Target, a DUF3024 domain-containing protein from Paenibacillus (possibly one domain of it): MDDFTKKRIQKIMDHYTENAVPEHVKSQIKISYKFRGNHVTLIEERQAFQSDQWVQMPVAQFRLDEKAWKVYWQDSKGKWHFIDDIEPNEDFETQLKIVDEGHNGMFWG

Starting binder, a nanobody (VHH): QVQLQESGGGLVQPGGSLRLSCAASGDFSTVKYVGWYRQAPGHQRELVAVKVGESFLAYTESVKGRFTISRDNARKMVYLQMNSLKPEDTAVYYCNAQLLSYSPGTWDPVDYWGQGTQVTVSS

In silico complex, binder last:
């Protein structure tokens, strides 16, 4: 992924992750993201019971293939699967909106 | 638009239990965060419990281990199971749903609230 595209996605994801969690629970929930090559992984982090430790729960992964973003979900064994009924789309924010809305309960647990 | 209606409040003795229900109507499928808040006389509204997805739960410290929030998407319901109730739990309890409103470059939280249901724990 070129630097211009990466900086654009970083700007989108910084804004999304700052606003996605209600203010009153930010001490117990965080939404974060990380890059690896052409992959952007959206992560939910929660504070463990009676601990300062945080548990990371991958939510979705966006993969740039040619000029389109494909959306993947992670199964209970940690394997990522392409989601056939989410069409690849050049607009990253369109794909992020689908994931944010849950896609028939597929995301966010 | 989402509309919320609470039920299940009432009078209960200390140590008792209540199950609050919140019926949702409208586009509940876009709601990411559901929660319960409460307001006692002379106090500000405070968080009780919030839920996202299947496994994430956050509680105010005073209710941890006694209250459990749950969500049934098929029936468009949110629940609060309240056990080991104490007089300090006396309040009006409000159901809350939150989603993000998207515009290009902007994600804005939108909150929906129910009318509240009274819970009274008499000593």

Residues were numbered sequentially along each chain, not by an antibody scheme. All structures and binding outcomes were computed from modelled interfaces, not measured.

The target site included helical Y16, N19 and A20, a loop spanning V21 to Q28, strand residues I29 and R46, a largely acidic helix bearing E93, K97, D100 and E101, and the terminal W108 and G109. The binder's CDR3 lay across both helices, CDR2 met the strands and terminus, and CDR1 reached from the loop to the acidic helix.

## Candidate 1: Y33F

Binder Y33, in CDR1, rested against target A20, V21 and P22 and hydrogen-bonded to the A20 backbone. With Y33F, predicted affinity increased, and this became the baseline. F33 kept the nonpolar contacts, while binder W107 gained hydrogen bonds to target N19 and E93. The ring apparently mattered more than its hydroxyl.

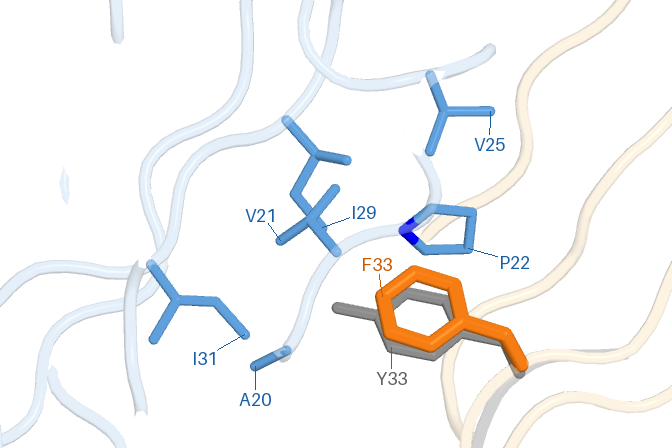
Y33F beside target A20, V21 and P22, with the old side chain gray, the new one orange and target residues blue. In every panel, a dashed line is a polar contact in that particular model; only those that persist from model to model count as bonds in the text.

## Candidate 2: G53D, G105Q, T106W

Binder G53 grazed target W108, while binder G105 and T106 brushed target H15 and E93. Swapping all three put the candidate far behind in the prediction, and it was dropped. No reliable pose emerged. Replacing glycines may have strained the loops, but no single swap could be blamed.

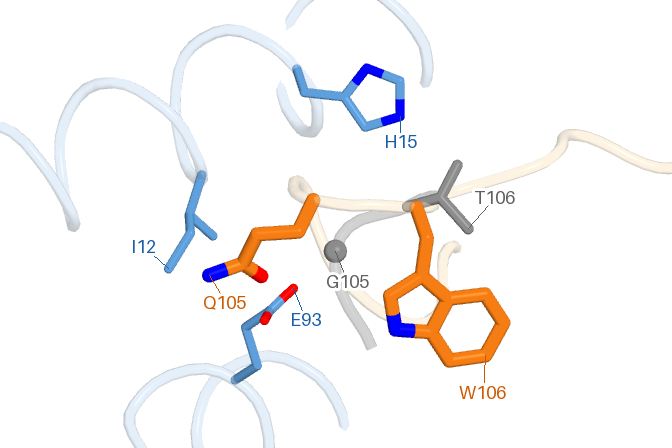
G105Q and T106W laid onto the baseline pose near target I12, H15 and E93.

## Candidate 3: E54R

In CDR2, binder E54 touched target G109 and shared a backbone-to-backbone hydrogen bond with target W108. Computed binding fell sharply with E54R, so glutamate stayed. The complex could not be modelled with confidence. A backbone bond needs no particular side chain, so the new positive charge was a possible cause.

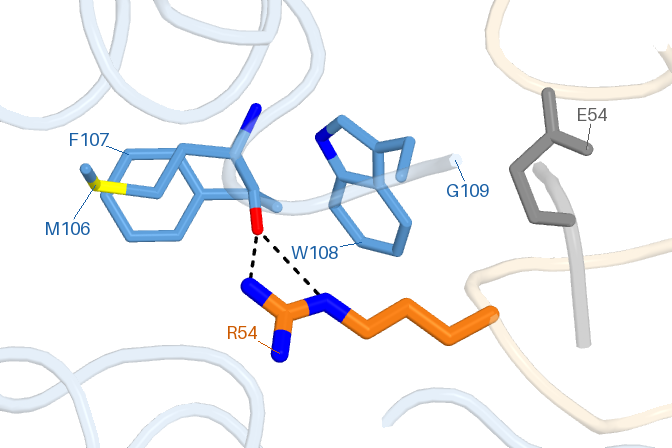
E54R near target F107, W108 and G109.

## Candidate 4: G105L

Binder G105, in CDR3, had only glancing contact with target H15 and E93. G105L was predicted to weaken binding greatly and was discarded. The binder's placement became uncertain. This position probably needed glycine's small size or backbone freedom, which could also have contributed to candidate 2's result.

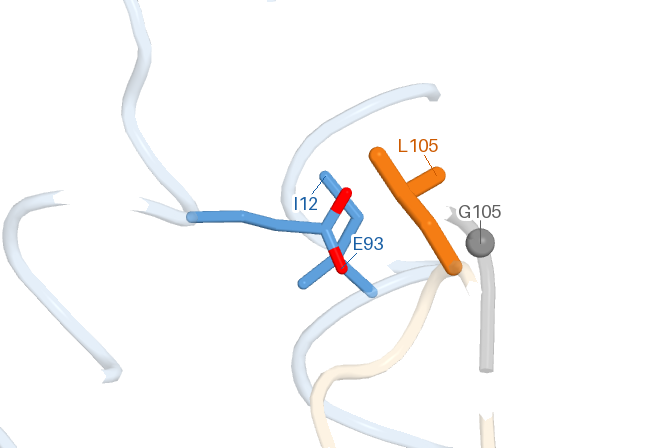
G105L laid onto the baseline pose beside target I12 and E93.

## Candidate 5: L100V

Binder L100, in CDR3, sat against target Y16, N19 and A20. Shortening it to valine decreased predicted affinity steeply, and leucine was retained. No dependable pose was found. Valine, branching close to the backbone, may have been unable to reach this helical patch.

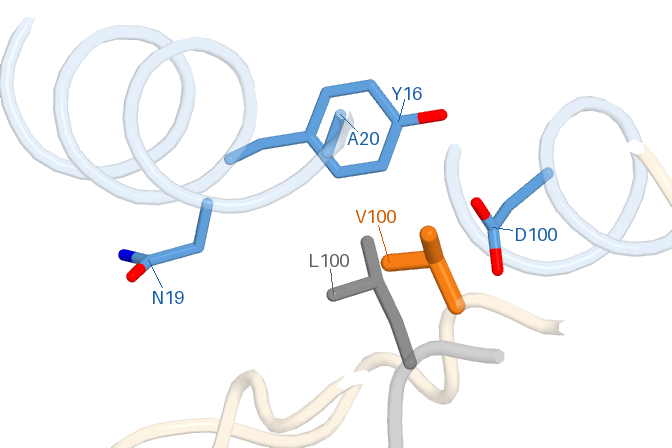
L100V among target Y16, N19, A20 and D100.

## Candidate 6: S29G, F33A, V50G

Binder S29 skimmed target E101, binder F33 covered target A20, V21 and P22, and binder V50 met target V25. With all three trimmed, computed binding went far down, and the baseline stood. The model settled on no clear arrangement. Lost hydrophobic cover over the target loop was a plausible cause, though the swaps were not separated.

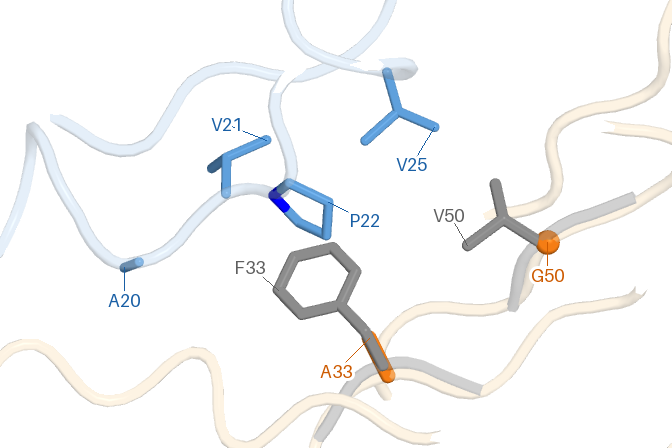
F33A and V50G laid onto the baseline pose near target A20, V21, P22 and V25.

## Candidate 7: Y102V

Binder Y102, in CDR3, lay along target E93 and K97 and hydrogen-bonded to E93. Y102V came out behind in the prediction and was not kept. Valine touched only K97. Binder D108 gained a hydrogen bond to target H15, but binder V52 and W107 lost packing against target I29 and H15, respectively. Tyrosine's reach and hydroxyl likely suited this charged helix better.

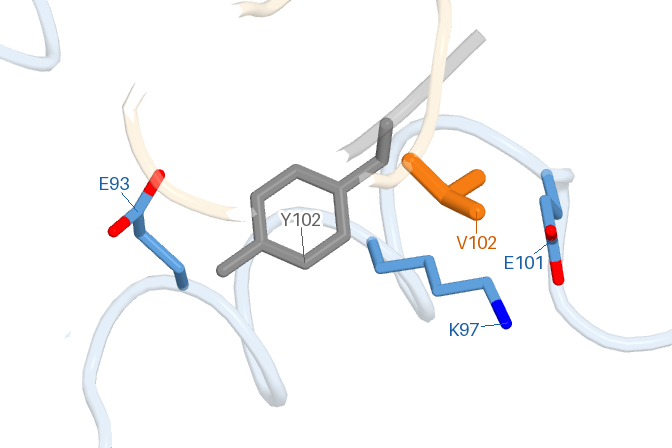
Y102V beside target E93, K97 and E101.

## Candidate 8: Q98N

Binder Q98, in CDR3, leaned on target P22. Q98N left predicted affinity about the same, so the baseline held. Asparagine still reached P22, which perhaps explained the tolerance, although binder E54 lost contact with target G109 and binder W107 lost its hydrogen bond to target E93.

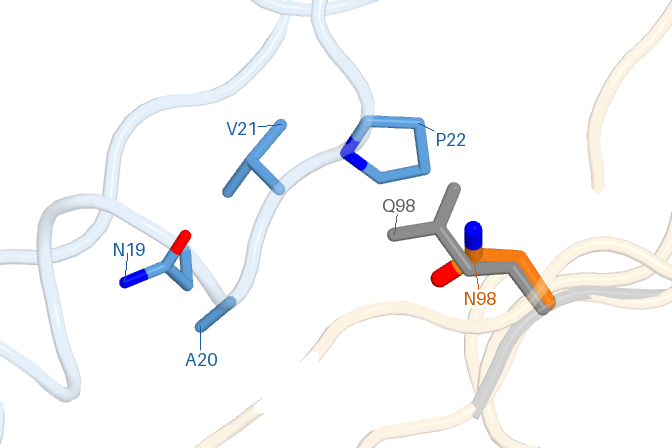
Q98N near target A20, V21 and P22.

## Candidate 9: V52F

Binder V52, in CDR2, contacted target I29. V52F was predicted to strengthen binding and became the baseline. The ring kept I29 and also reached target E44 and W108. Binder S55 gained a hydrogen bond to target R46 and binder F56 met target V25, while binder K32 lost its hydrogen bond to target Y16. Phenylalanine probably filled space that valine had left open between the strands and terminus.

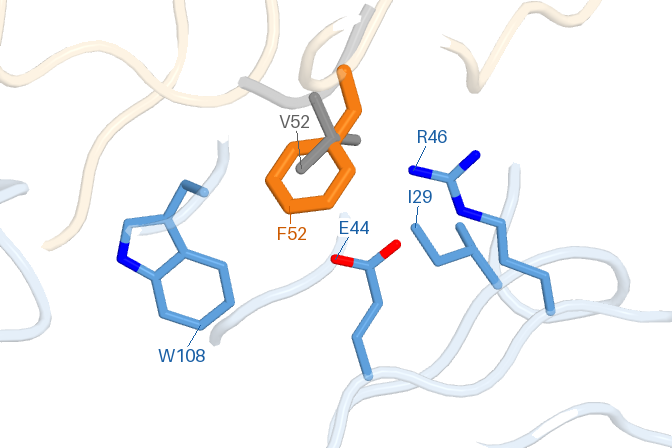
V52F among target I29, E44, R46 and W108.

## Candidate 10: L100F

This swap enlarged binder L100, which lay against target Y16, N19 and A20. Computed binding went down, and leucine stayed. F100 touched the same residues, but binder W107 lost its backbone hydrogen bond to target N19. The ring may have nudged CDR3 aside without finding new surface.

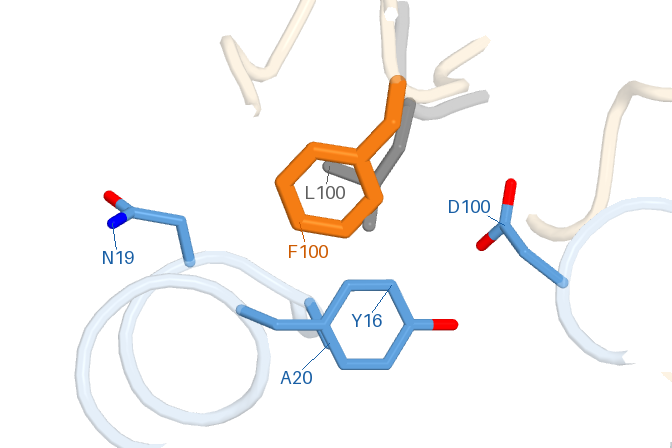
L100F beside target Y16, N19, A20 and D100.

## Candidate 11: T30N, F33V, E54S

Binder T30 touched target E101, binder F33 covered target V21 and P22, and binder E54 just reached target G109. The triple swap fell far behind in the prediction and was set aside. Its binding geometry was unresolved. As in candidate 6, losing the ring at binder position 33 was a suspect, but only one of several.

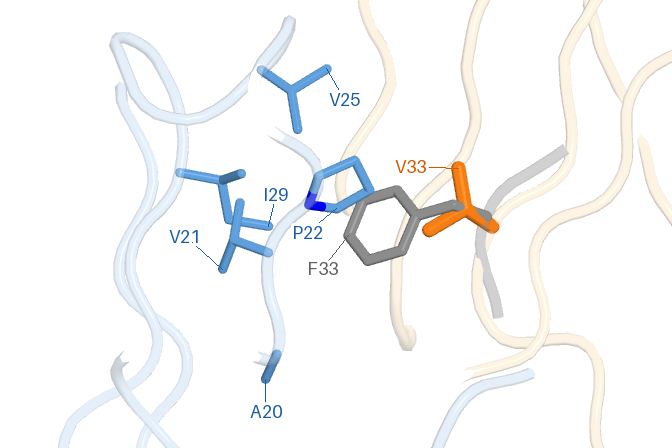
F33V near target V21, P22 and V25.

## Candidate 12: L100E

Here glutamate replaced binder L100, the contact for target Y16, N19 and A20. Predicted affinity dropped heavily, leaving the baseline in place. No trustworthy complex resulted. Burying a carboxylate on this uncharged patch, near target D100, was probably costly. Together, the swaps here suggested a need for leucine's size and hydrophobicity.

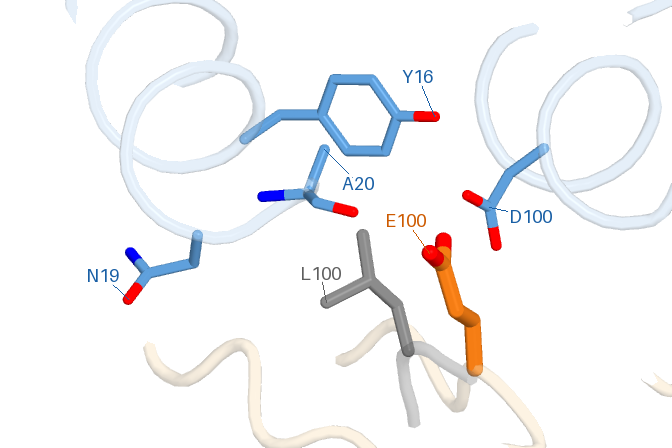
L100E near target Y16, N19, A20 and D100.

## Candidate 13: W107Y

Binder W107, in CDR3, spanned target H15, Y16, L96, K97 and D100, hydrogen-bonding to E93 and, through backbone, to H15 and N19. W107Y was predicted to weaken binding and was rejected. Tyrosine kept the hydrogen bonds, but its packing shifted to target I12, Y16, E93 and L96. The broader indole seemingly bridged the helices better.

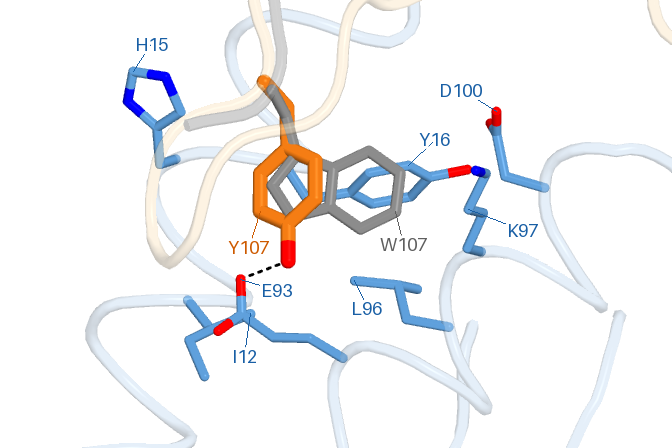
W107Y among target I12, H15, Y16, E93, L96 and K97.

## Candidate 14: S55D

Binder S55, in CDR2, hydrogen-bonded to target R46. Computed binding was essentially unchanged by S55D, and the baseline remained. Aspartate formed a salt bridge with R46, but the cost of stripping water from the charges may have offset their attraction.

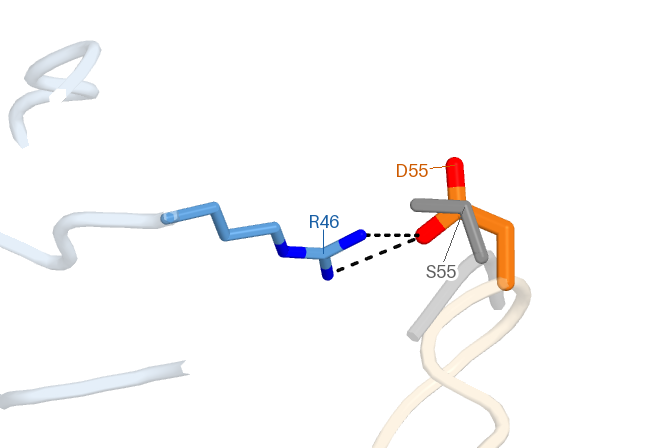
S55D beside target R46.

## Candidate 15: V50A, F56Y, Y102F

Binder V50 met target V25, binder F56 lay over target V25, Q28, I29 and R46, and binder Y102 contacted target E93 and K97. Together the swaps greatly decreased predicted affinity, and none was kept. The pose was too uncertain to show whether the smaller side chain, the added hydroxyl or the removed one was responsible.

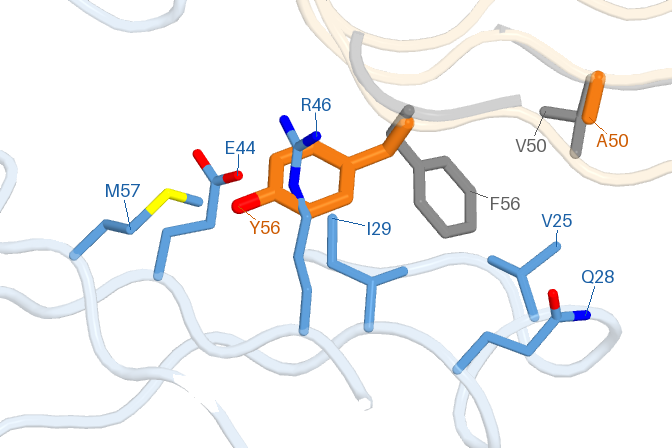
F56Y and V50A laid onto the baseline pose near target V25, Q28, I29 and R46.

## Candidate 16: T106Y

In this baseline, binder T106 of CDR3 hydrogen-bonded to target H15. T106Y came out level in the prediction and was not adopted. Tyrosine only brushed target H15 and E93, suggesting that the threonine's bond had contributed little.

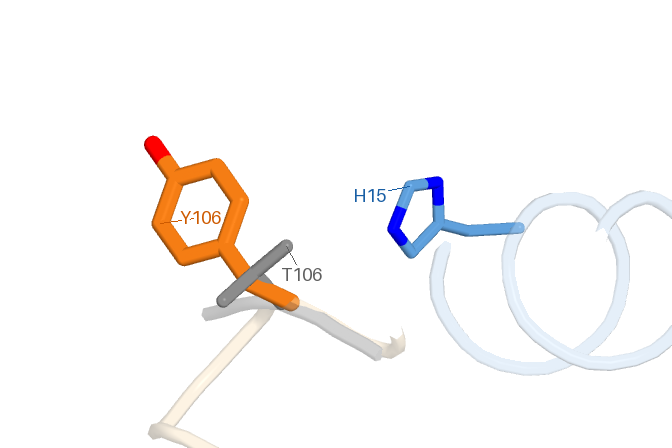
T106Y beside target H15.

## Candidate 17: T30I, S55D

Binder T30, in CDR1, rested on target E101, and binder S55 hydrogen-bonded to target R46. With both swapped, computed binding went up, giving a new baseline. I30 still touched E101, and D55 formed the salt bridge with R46. Since S55D alone had been neutral, the gain pointed to T30I, alone or in combination. Isoleucine may have fitted the glutamate's nonpolar stem better.

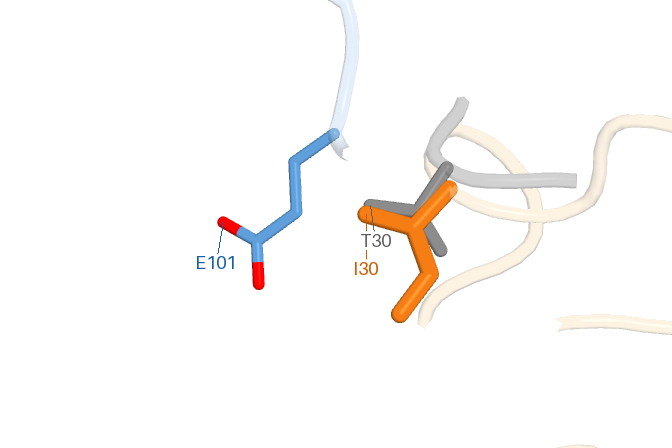
T30I beside target E101.

## Candidate 18: L57T, Q98F, L99G

Binder Q98 contacted target P22, whereas binder L57 in CDR2 and L99 in CDR3 had no persistent target partner. The candidate came out ahead in the prediction, and all three swaps were carried forward. F98 covered target V21 and P22, while T57 and G99 still made no lasting contact.

Binder S29 and F33 gained contacts with target E101 and V25, respectively, though binder D27 came near the like-charged E101. Binder Y37 and F56 lost packing against target H24 and V25, and binder G105 lost its backbone hydrogen bond to target E93. Aromatic cover of the loop was a plausible benefit, but no swap was isolated.

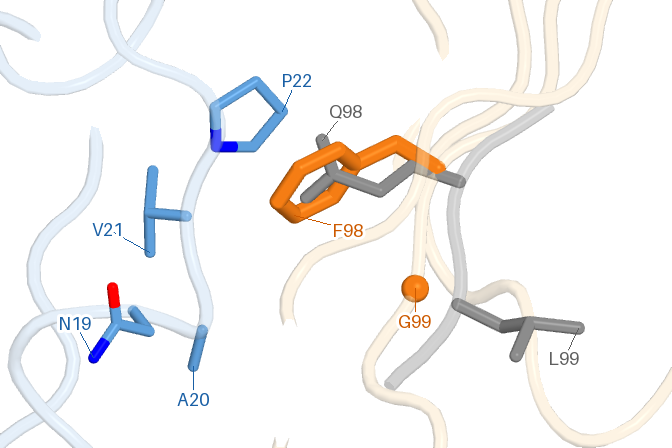
Q98F and L99G near target A20, V21 and P22.

## Candidate 19: E54W

Binder E54 now made only marginal contact with target W108 and G109. Predicted affinity hardly moved with E54W, and the baseline was retained. Tryptophan lay against both residues and made a main-chain hydrogen bond with W108. The contacts did not explain the lack of gain, but tolerance of this bulk suggested that charge, more than size, had hurt E54R.

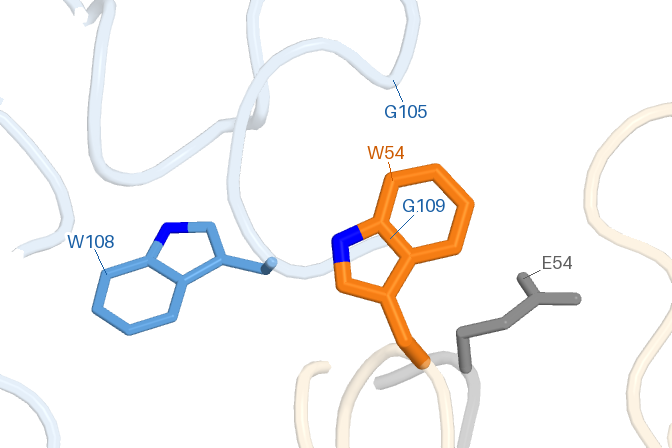
E54W near target G105, W108 and G109.

## The resulting design

Candidate 18 was the overall best, far ahead of the start in the prediction. It carried T30I, Y33F, V52F, S55D, L57T, Q98F and L99G.

Final sequence: QVQLQESGGGLVQPGGSLRLSCAASGDFSIVKFVGWYRQAPGHQRELVAVKFGEDFTAYTESVKGRFTISRDNARKMVYLQMNSLKPEDTAVYYCNAFGLSYSPGTWDPVDYWGQGTQVTVSS

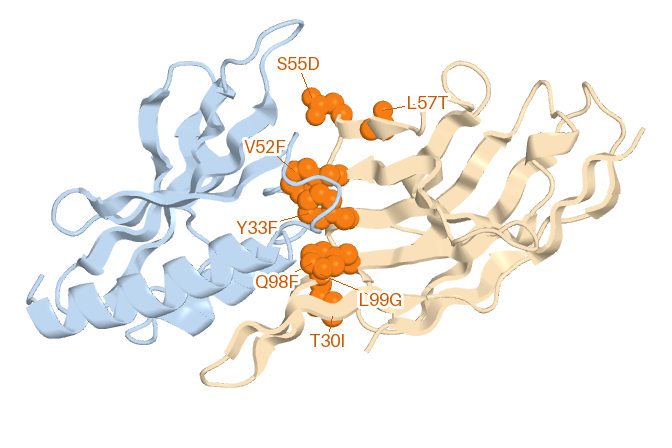
The whole final complex, with the target pale blue, the binder pale orange and side chains that differ from the start as orange spheres.

## What the predictions favored

The predictions favored well-fitted hydrophobic and aromatic side chains. On the target helices, binder L100, Y102 and W107 beat every replacement tried. Over target V21 and P22, phenylalanine was preferred at binder position 33, and F98 joined it as part of a favorable combination. Binder F52 linked target I29, E44 and W108, while binder I30 appeared to suit target E101.

Binder K32 and D55 formed salt bridges with target D100 and R46, although adding the latter alone left computed binding unchanged. Binder positions 54 and 106 accepted large aromatics without predicted benefit.

The swaps to avoid were arginine at binder position 54, bulk in place of G105, a shorter, larger or charged replacement for L100, and smaller side chains at 102 or 107. Combinations that shrank binder F33 or V50 also came out far behind in the prediction.